# Designing a nanobody against a DtxR-family repressor

The target is an iron (metal) dependent repressor of the DtxR family from Sharpea, possibly a single domain of it.

Target sequence: MEERHLTESEEDYLESVLMITKEKGVCHSVDIVNHLQHRKSSVSVALSKLEEKGYLRKEGRDIILSDAGMKAAMHVYERHLFFKNTLMELGIDENQAEEEACAIEHDISDDTFRRIQARVQELRGEQ

Starting nanobody (VHH), 113 residues: EVQLVESGGGVVQPGGSLRLSCVASRIISSLGFMAWYRQTPGNQRDWLATIITRMPDSYADSVKGRFTVSRDNAKNTVYLQMNSLRPEDTALYYCRDLGTNYWGQGTLVTVSS

Predicted structure:
Amino acid sequence: MEERHLTESEEDYLESVLMITKEKGVCHSVDIVNHLQHRKSSVSVALSKLEEKGYLRKEGRDIILSDAGMKAAMHVYERHLFFKNTLMELGIDENQAEEEACAIEHDISDDTFRRIQARVQELRGEQ
Amino acid sequence: EVQLVESGGGVVQPGGSLRLSCVASRIISSLGFMAWYRQTPGNQRDWLATIITRMPDSYADSVKGRFTVSRDNAKNTVYLQMNSLRPEDTALYYCRDLGTNYWGQGTLVTVSS
């Protein structure tokens, strides 16, 4: 955790690249604009900054996560999926679970997330 | 350097099955973020499925329920199991490493009516 911390916004961009590529097979900047509902110019600036930091690169119109970008994006997405699925298991409908998972995933520390995840897995497995 | 090789294509009757393989030939190739596509003559490549380490697989609507991706890390291989094949599935099938943007050379599947 030296001097290259990712902001919440940067994490959202990296997760978006992962999710879009996972669901569509390719990620272009317009997909991020549509996914995050951010201005085109803001997306362009954010992508250039993340590219400079080594989290992604551009190949033509394709936006490709680096190894570091992939690691960061998968971590955020894993938290999202965990909260969404857990909320749905508690009876929350999918749309609300999706919205609330997005709200939660950035607001808790990684340590807190890991403790919650471990406890939920323990309760499921010890039955 | 990452090198991807697809295999397992062939001719099959409608309703049949095939399993395609995509072998990564370099130690630095990780199978953490892989996808399958197909292409018919004169058209762009269509995305079919994505497999990501520790995450749920994703499928295009046209193949959902009929195609299944899987991975064998020991063999550095990703598979596409294709069931209930239709003439519309006739295409050149490609795997792609989404982390490096490398493509294989493709394997041909023909579903003859």

The site on the target includes a helical stretch from L18 to K24, the loop residue G25, strand residues R57, E59, D62 and I64, and a helical surface running from D67 toward Y77. All structures and binding effects here come from prediction, not from laboratory measurement.

Numbering is sequential along each chain and follows no antibody scheme. Substitutions are always in the binder, and each step is compared with the current lead, the best design so far.

## Step 1: R54G

Binder R54, in CDR2, forms a salt bridge with target E78. Is replacing it with glycine likely to hurt the interaction?

Result: No, it is predicted to help greatly, and this variant becomes the current lead. G54 only grazes target M74 and Y77. Binder M55 gains packing against target M19, while binder I52 loses M74. Removing the long side chain may let the loop settle in a way that outweighs the lost salt bridge.

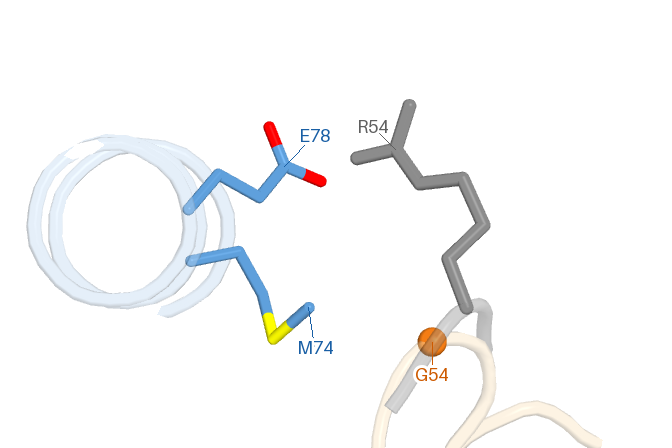
R54G near target M74 and E78, with the old side chain gray, the new one orange and target residues blue. The close-ups each come from a single predicted structure, whose polar contacts are dashed; the text goes by what most predictions agree on, which may be fewer bonds.

## Step 2: P56D/R96M

In CDR2, P56 hydrogen-bonds through its backbone to target K22. In CDR3, R96 bonds to the backbone of target G25 and pairs with D62. Do these substitutions weaken or strengthen the association?

Result: They weaken it sharply in the prediction and are dropped. The binder adopts a different pose, with D56 brushing target R57 and M96 finding no stable partner. Losing proline's rigidity, arginine's charge or both could be responsible.

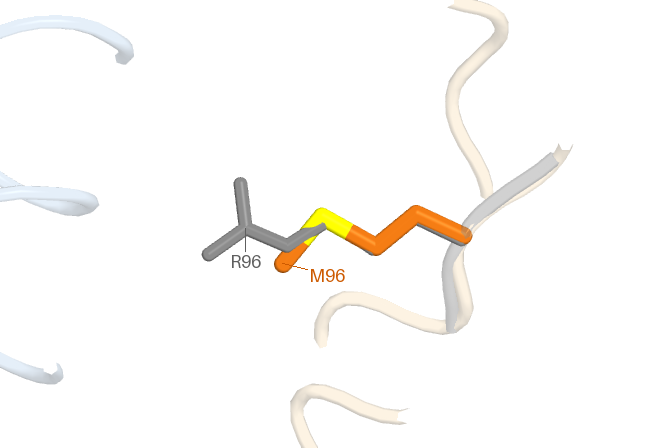
R96M, with the earlier binder superimposed on the variant's pose and no target residue close enough to draw.

## Step 3: G54R/G99W

G54 lies lightly against target M74 and Y77, and CDR3's G99 against target R57, I64 and L65. Is this pair bad news for binding?

Result: Yes, predicted binding suffers badly, and the lead stays. R54 regains the E78 salt bridge, while W99 hydrogen-bonds to target D67 and packs against D67 and M70. Undoing step 1 could account for the loss, so tryptophan's own effect is unclear.

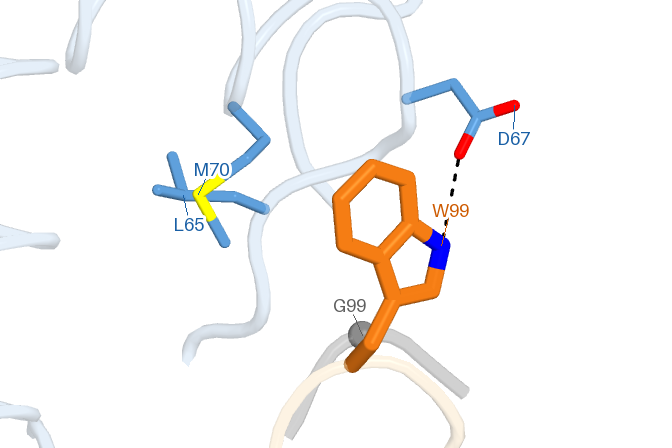
G99W beside target L65, D67 and M70.

## Step 4: G54A/N101E

G54 makes only glancing contact, whereas N101 in CDR3 hydrogen-bonds to target E59 and rests on I64. Does the variant hold the target as well as before?

Result: No, its predicted hold is far weaker, and it is set aside. No reliable pose emerges. Glutamate may be repelled by target E59 and D62, though alanine could also contribute.

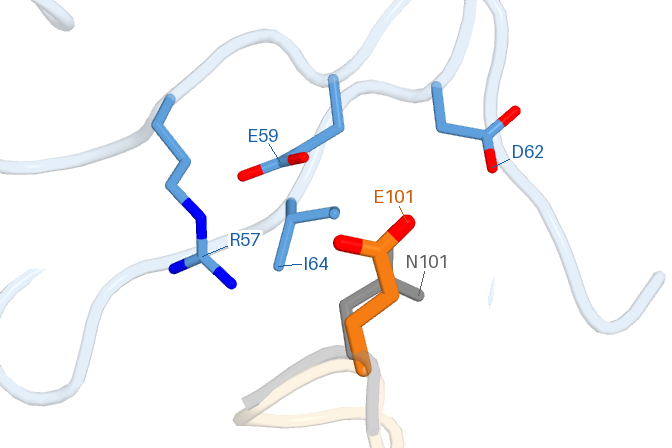
N101E among target R57, E59, D62 and I64.

## Step 5: S58G

S58, in CDR2, hydrogen-bonds to target K22 and E23 and packs against K22. Does glycine here improve or worsen binding?

Result: It worsens predicted binding greatly and is not kept. G58 retains just a faint contact with K22. This single substitution suggests that serine's small polar side chain is an important attachment to the helix.

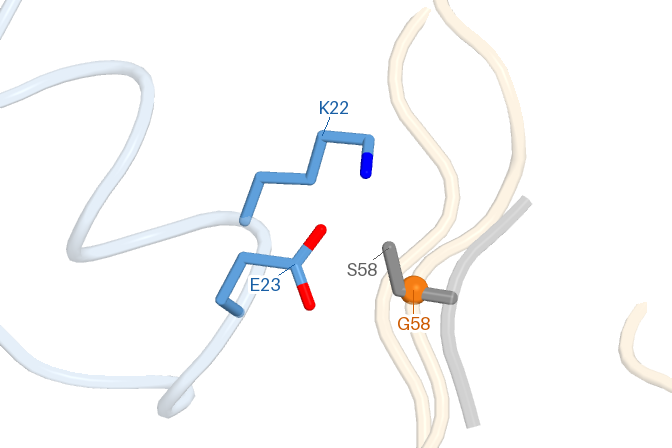
S58G next to target K22 and E23.

## Step 6: T50G

T50, also in CDR2, packs against target K22 and hydrogen-bonds to its backbone. Is glycine likely to hurt the interaction?

Result: Yes, a large loss is predicted, so the lead is unchanged. The complex has no dependable pose. Glycine offers neither threonine's hydroxyl nor its packing surface, which probably leaves K22 poorly held.

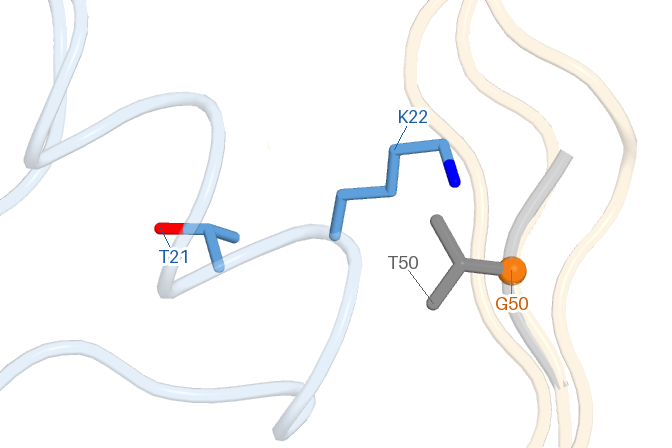
T50G near target T21 and K22, with the variant superimposed on the earlier pose.

## Step 7: P56Y/S58Q

P56 bonds to target K22 through its backbone, and S58 bonds to K22 and E23. Do larger residues at both positions weaken or strengthen the association?

Result: They weaken the modelled association greatly and are discarded. The binder cannot be placed with confidence. Crowding around K22 is plausible, but neither substitution can be singled out.

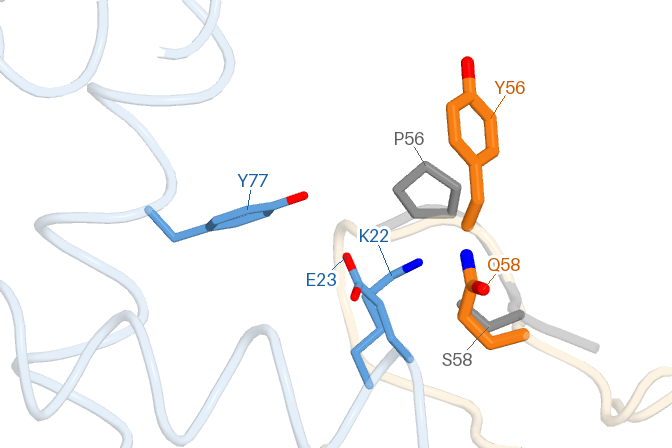
P56Y/S58Q near target K22, E23 and Y77.

## Step 8: F33P/G99R

F33, in CDR1, packs against target M70, while G99 skims target R57, I64 and L65. Is this pair bad news for binding?

Result: No, predicted binding rises, and the variant becomes the current lead. P33 keeps the M70 contact. R99 forms a backbone hydrogen bond to target R57 and a salt bridge with D67. A positive charge suits that acidic neighbor and proline may steady CDR1, but the gain belongs to the pair.

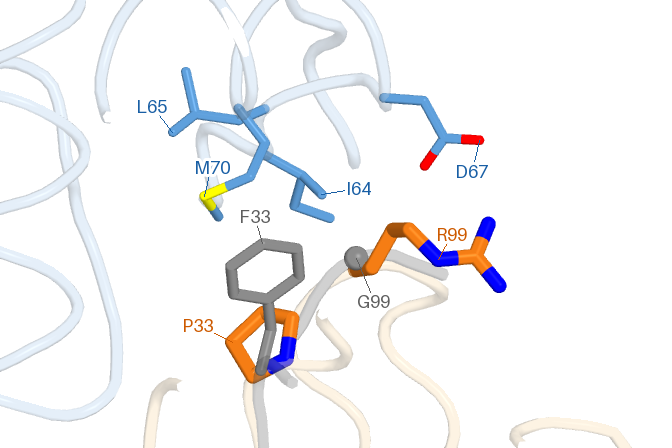
F33P/G99R with target I64, L65, D67 and M70.

## Step 9: G32S

G32, in CDR1, has no persistent contact with the target. Does the serine variant hold on as well as before?

Result: Yes, about as well in the prediction, so the lead stays. S32 also lacks a stable partner, which may explain the tolerance. Binder L98 picks up packing against target G25 without a clear benefit.

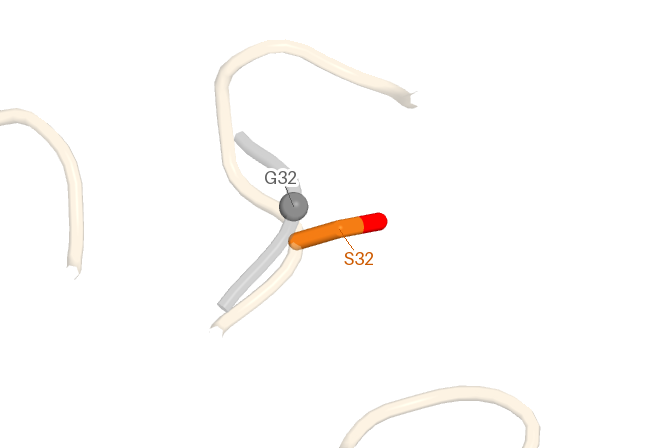
G32S, with no target residue close enough to draw.

## Step 10: T50D/R96M

T50 packs against target K22 and bonds to its backbone, while R96 engages the G25 backbone and D62. Does this pair improve or worsen binding?

Result: It worsens predicted binding greatly and is dropped. No trustworthy pose is found. Aspartate may be a poor partner for backbone carbonyls near acidic E23, and methionine cannot form a salt bridge. Either could matter.

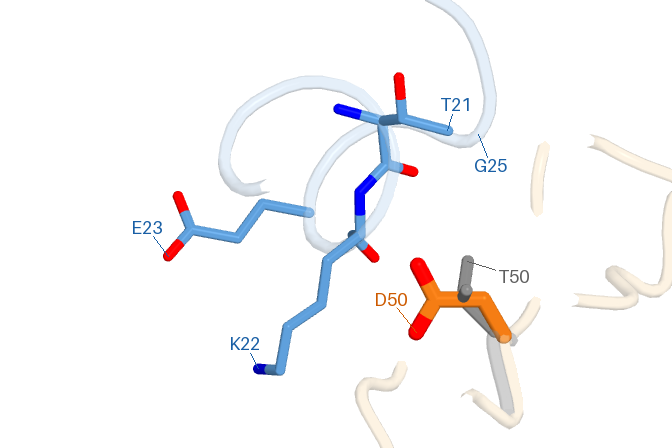
T50D near target T21, K22, E23 and G25, with the variant superimposed on the earlier pose.

## Step 11: G54S/R99Y

G54 grazes target M74 and Y77. R99 bonds through its backbone to target R57 and pairs with D67. Are these substitutions likely to hurt the interaction?

Result: No, the predicted interaction stays about the same, and the lead is retained. S54 has no lasting contact. Y99 keeps the backbone bond and packs against target S66 and D67. Binder L31 gains target M70 and M74, while binder M55 loses M19. The salt bridge appears replaceable here, perhaps because packing compensates.

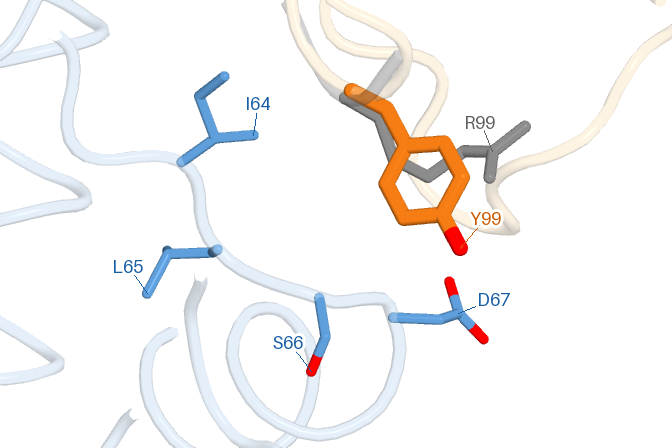
R99Y beside target I64, L65, S66 and D67.

## Step 12: I52F/T53L

In CDR2, I52 packs against target K22, and T53 just reaches target M74. Do these substitutions weaken or strengthen the association?

Result: They weaken it sharply in the model and are not kept. F52 touches target L18 as well as K22, and L53 remains marginal at M74. Binder M55 loses both L18 and M19, so the added bulk may displace a better-fitting neighbor.

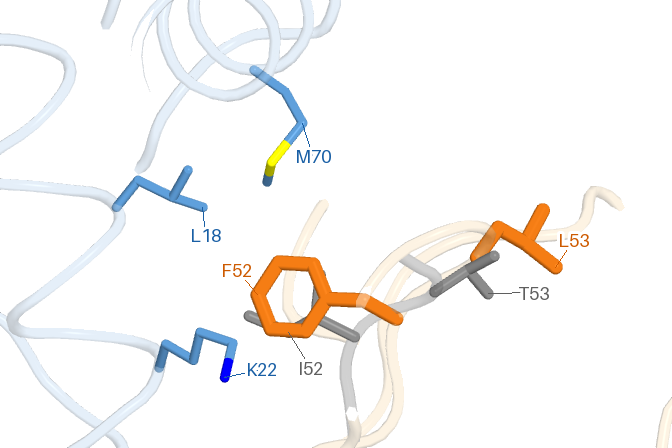
I52F/T53L near target L18, K22 and M70.

## Step 13: T53I/M55R

T53 has little contact beyond brushing target M74. M55, also in CDR2, nestles among target L18, M19, K22, M74 and Y77. Is this pair bad news for binding?

Result: Yes, predicted binding suffers badly, and the lead stands. No convincing pose remains. Arginine would put a positive charge in a largely hydrophobic patch beside K22, making it the likelier cause, although this step does not isolate it.

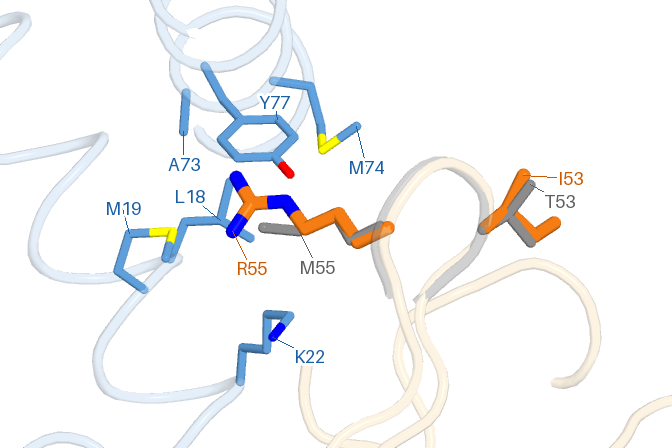
T53I/M55R near target L18, M19, K22, A73, M74 and Y77, with the variant superimposed on the earlier pose.

## Step 14: R96H

R96 bonds to the backbone of target G25 and forms a salt bridge with D62. Does the histidine variant hold on as well as before?

Result: Yes, the predicted hold is much the same, and the lead keeps arginine. H96 merely brushes G25. Arginine's contacts therefore seem dispensable, which cautions against blaming their loss for steps 2 and 10.

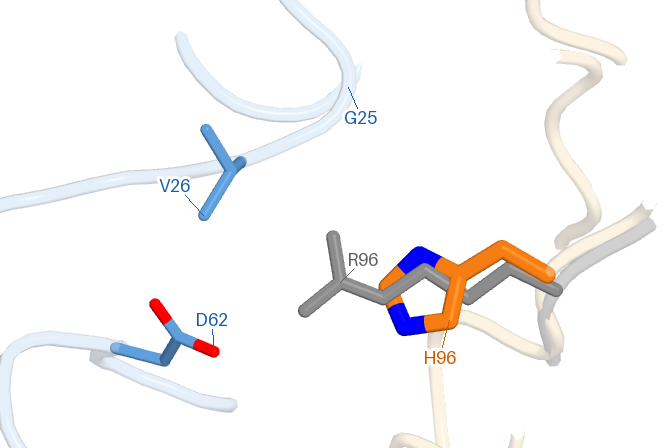
R96H near target G25, V26 and D62.

## Step 15: T53V/D57E

These CDR2 residues sit at the margins, T53 by target M74 and D57 by target K22. Does the pair improve or worsen binding?

Result: Neither; it looks neutral in the prediction and is not carried forward. V53 and E57 make the same faint contacts, as might be expected of modest changes at the rim.

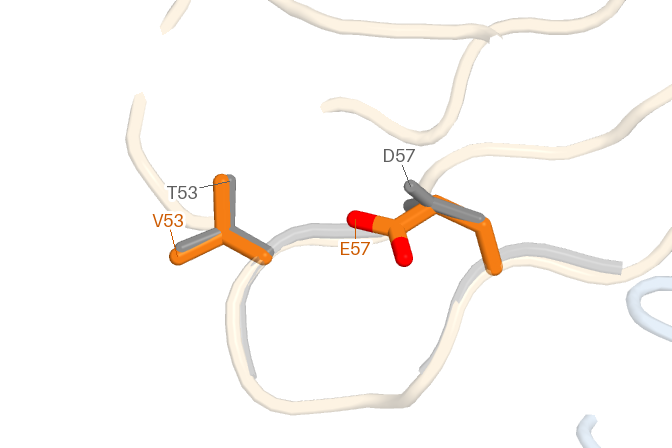
T53V/D57E, with no target residue close enough to draw.

## Step 16: P56V/S58W

In the current lead, P56 and S58 both pack against target K22 and hydrogen-bond to it. Are these substitutions likely to hurt the interaction?

Result: Yes, a large loss is predicted, and they are discarded. The pose becomes uncertain. Tryptophan may be too large for serine's place, and valine gives up proline's backbone constraint.

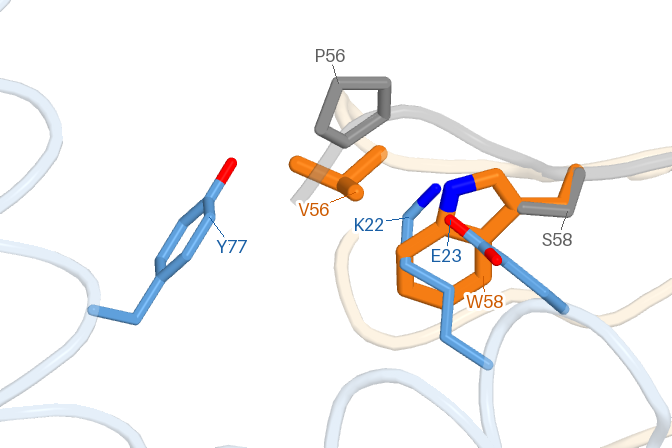
P56V/S58W near target K22, E23 and Y77, with the variant superimposed on the earlier pose.

## Step 17: P33F/S58F

P33 rests on target M70, and S58 bonds to and packs against target K22. Do two phenylalanines weaken or strengthen the association?

Result: They weaken the predicted association greatly, leaving the lead in place. There is no reliable pose. Earlier leads accommodated F33, so suspicion falls more on the bulky, nonpolar ring at 58.

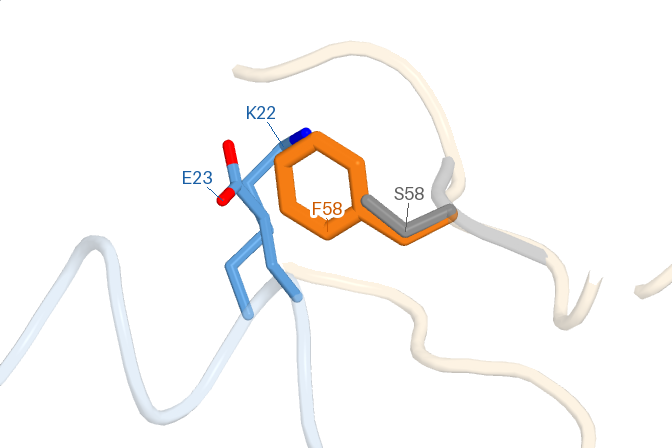
S58F near target K22 and E23, with the variant superimposed on the earlier pose.

## Step 18: P33L/P56Y

P33 packs against target M70. P56 packs against target K22 and bonds to it through its backbone. Is replacing both prolines bad news for binding?

Result: Yes, predicted binding falls steeply, and the pair is dropped. L33 still touches M70. Y56 keeps the backbone bond but not the K22 packing, and binder M55 loses target M19. Altered loop shapes may be responsible, though the two effects cannot be separated.

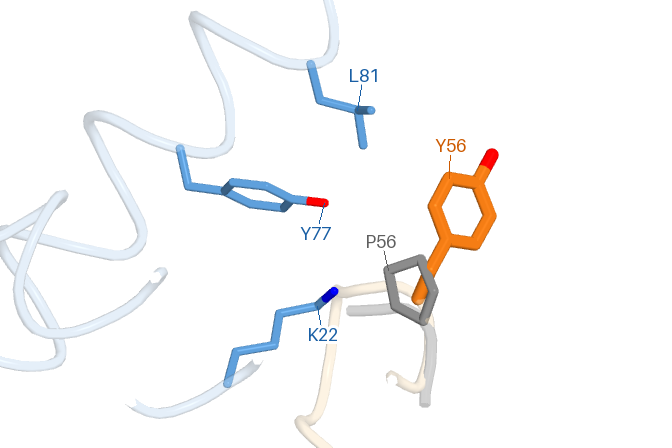
P56Y near target K22, Y77 and L81.

## Step 19: G32S/T53I

G32 has no stable target partner, and T53 only skims target M74. Does this variant hold on as well as before?

Result: Yes, and it is predicted to hold better, becoming the current lead. S32 and I53 are no more engaged than their predecessors. Instead, binder L31 gains packing against target D67, M70 and K71, while binder P33 loses M70 and binder R96 loses its G25 bond. G32S alone was neutral, so T53I or the combination probably acts indirectly by shifting the loops.

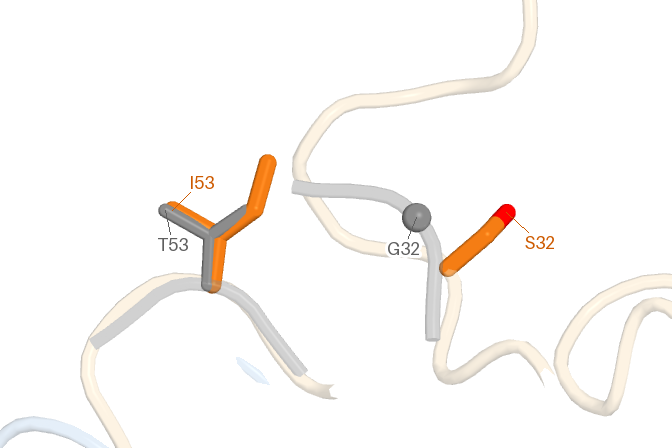
G32S/T53I, with no target residue close enough to draw.

## The final design

The best design overall carries G32S/F33P/T53I/R54G/G99R. It is predicted to bind far better than the starting nanobody, and its interface is modelled with confidence.

Final sequence: EVQLVESGGGVVQPGGSLRLSCVASRIISSLSPMAWYRQTPGNQRDWLATIIIGMPDSYADSVKGRFTVSRDNAKNTVYLQMNSLRPEDTALYYCRDLRTNYWGQGTLVTVSS

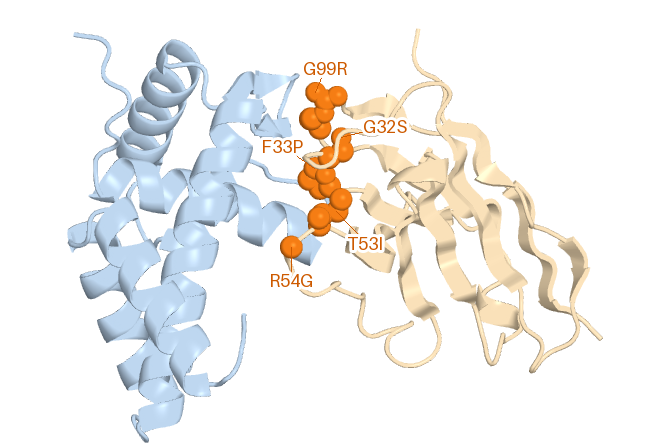
The whole final complex, with the target pale blue, the binder pale orange and side chains that differ from the start as orange spheres.

## What this target wants

The predictions favor a close fit around target K22, provided by binder T50, I52, P56 and S58. Small hydroxyl side chains suit 50 and 58, and proline appears to suit 56, although it was only replaced in pairs. A flexible hydrophobic methionine at 55 covers target L18, M19, M74 and Y77. Position 54 favors glycine over arginine, with serine tolerated in one pairing. Framework residues Y37 and W47, never varied, cover the target's E23 to G25 stretch.

Around this core, the favored design places hydrophobic L31 against target M70 and K71, and P33 and L98 against T21. Arginine at 99 complements target D67, with tyrosine a possible alternative. Neutral, polar N101 bonds to target E59 and D62, and position 96 accepts arginine or histidine.

The predictions argue most directly against glycine at 50 or 58. Paired substitutions also caution against bulky residues at 52, 56 and 58, charge at 50 or 55, and an acidic residue at 101. An added salt bridge or aromatic contact seems worth little if it disturbs the fit of CDR2.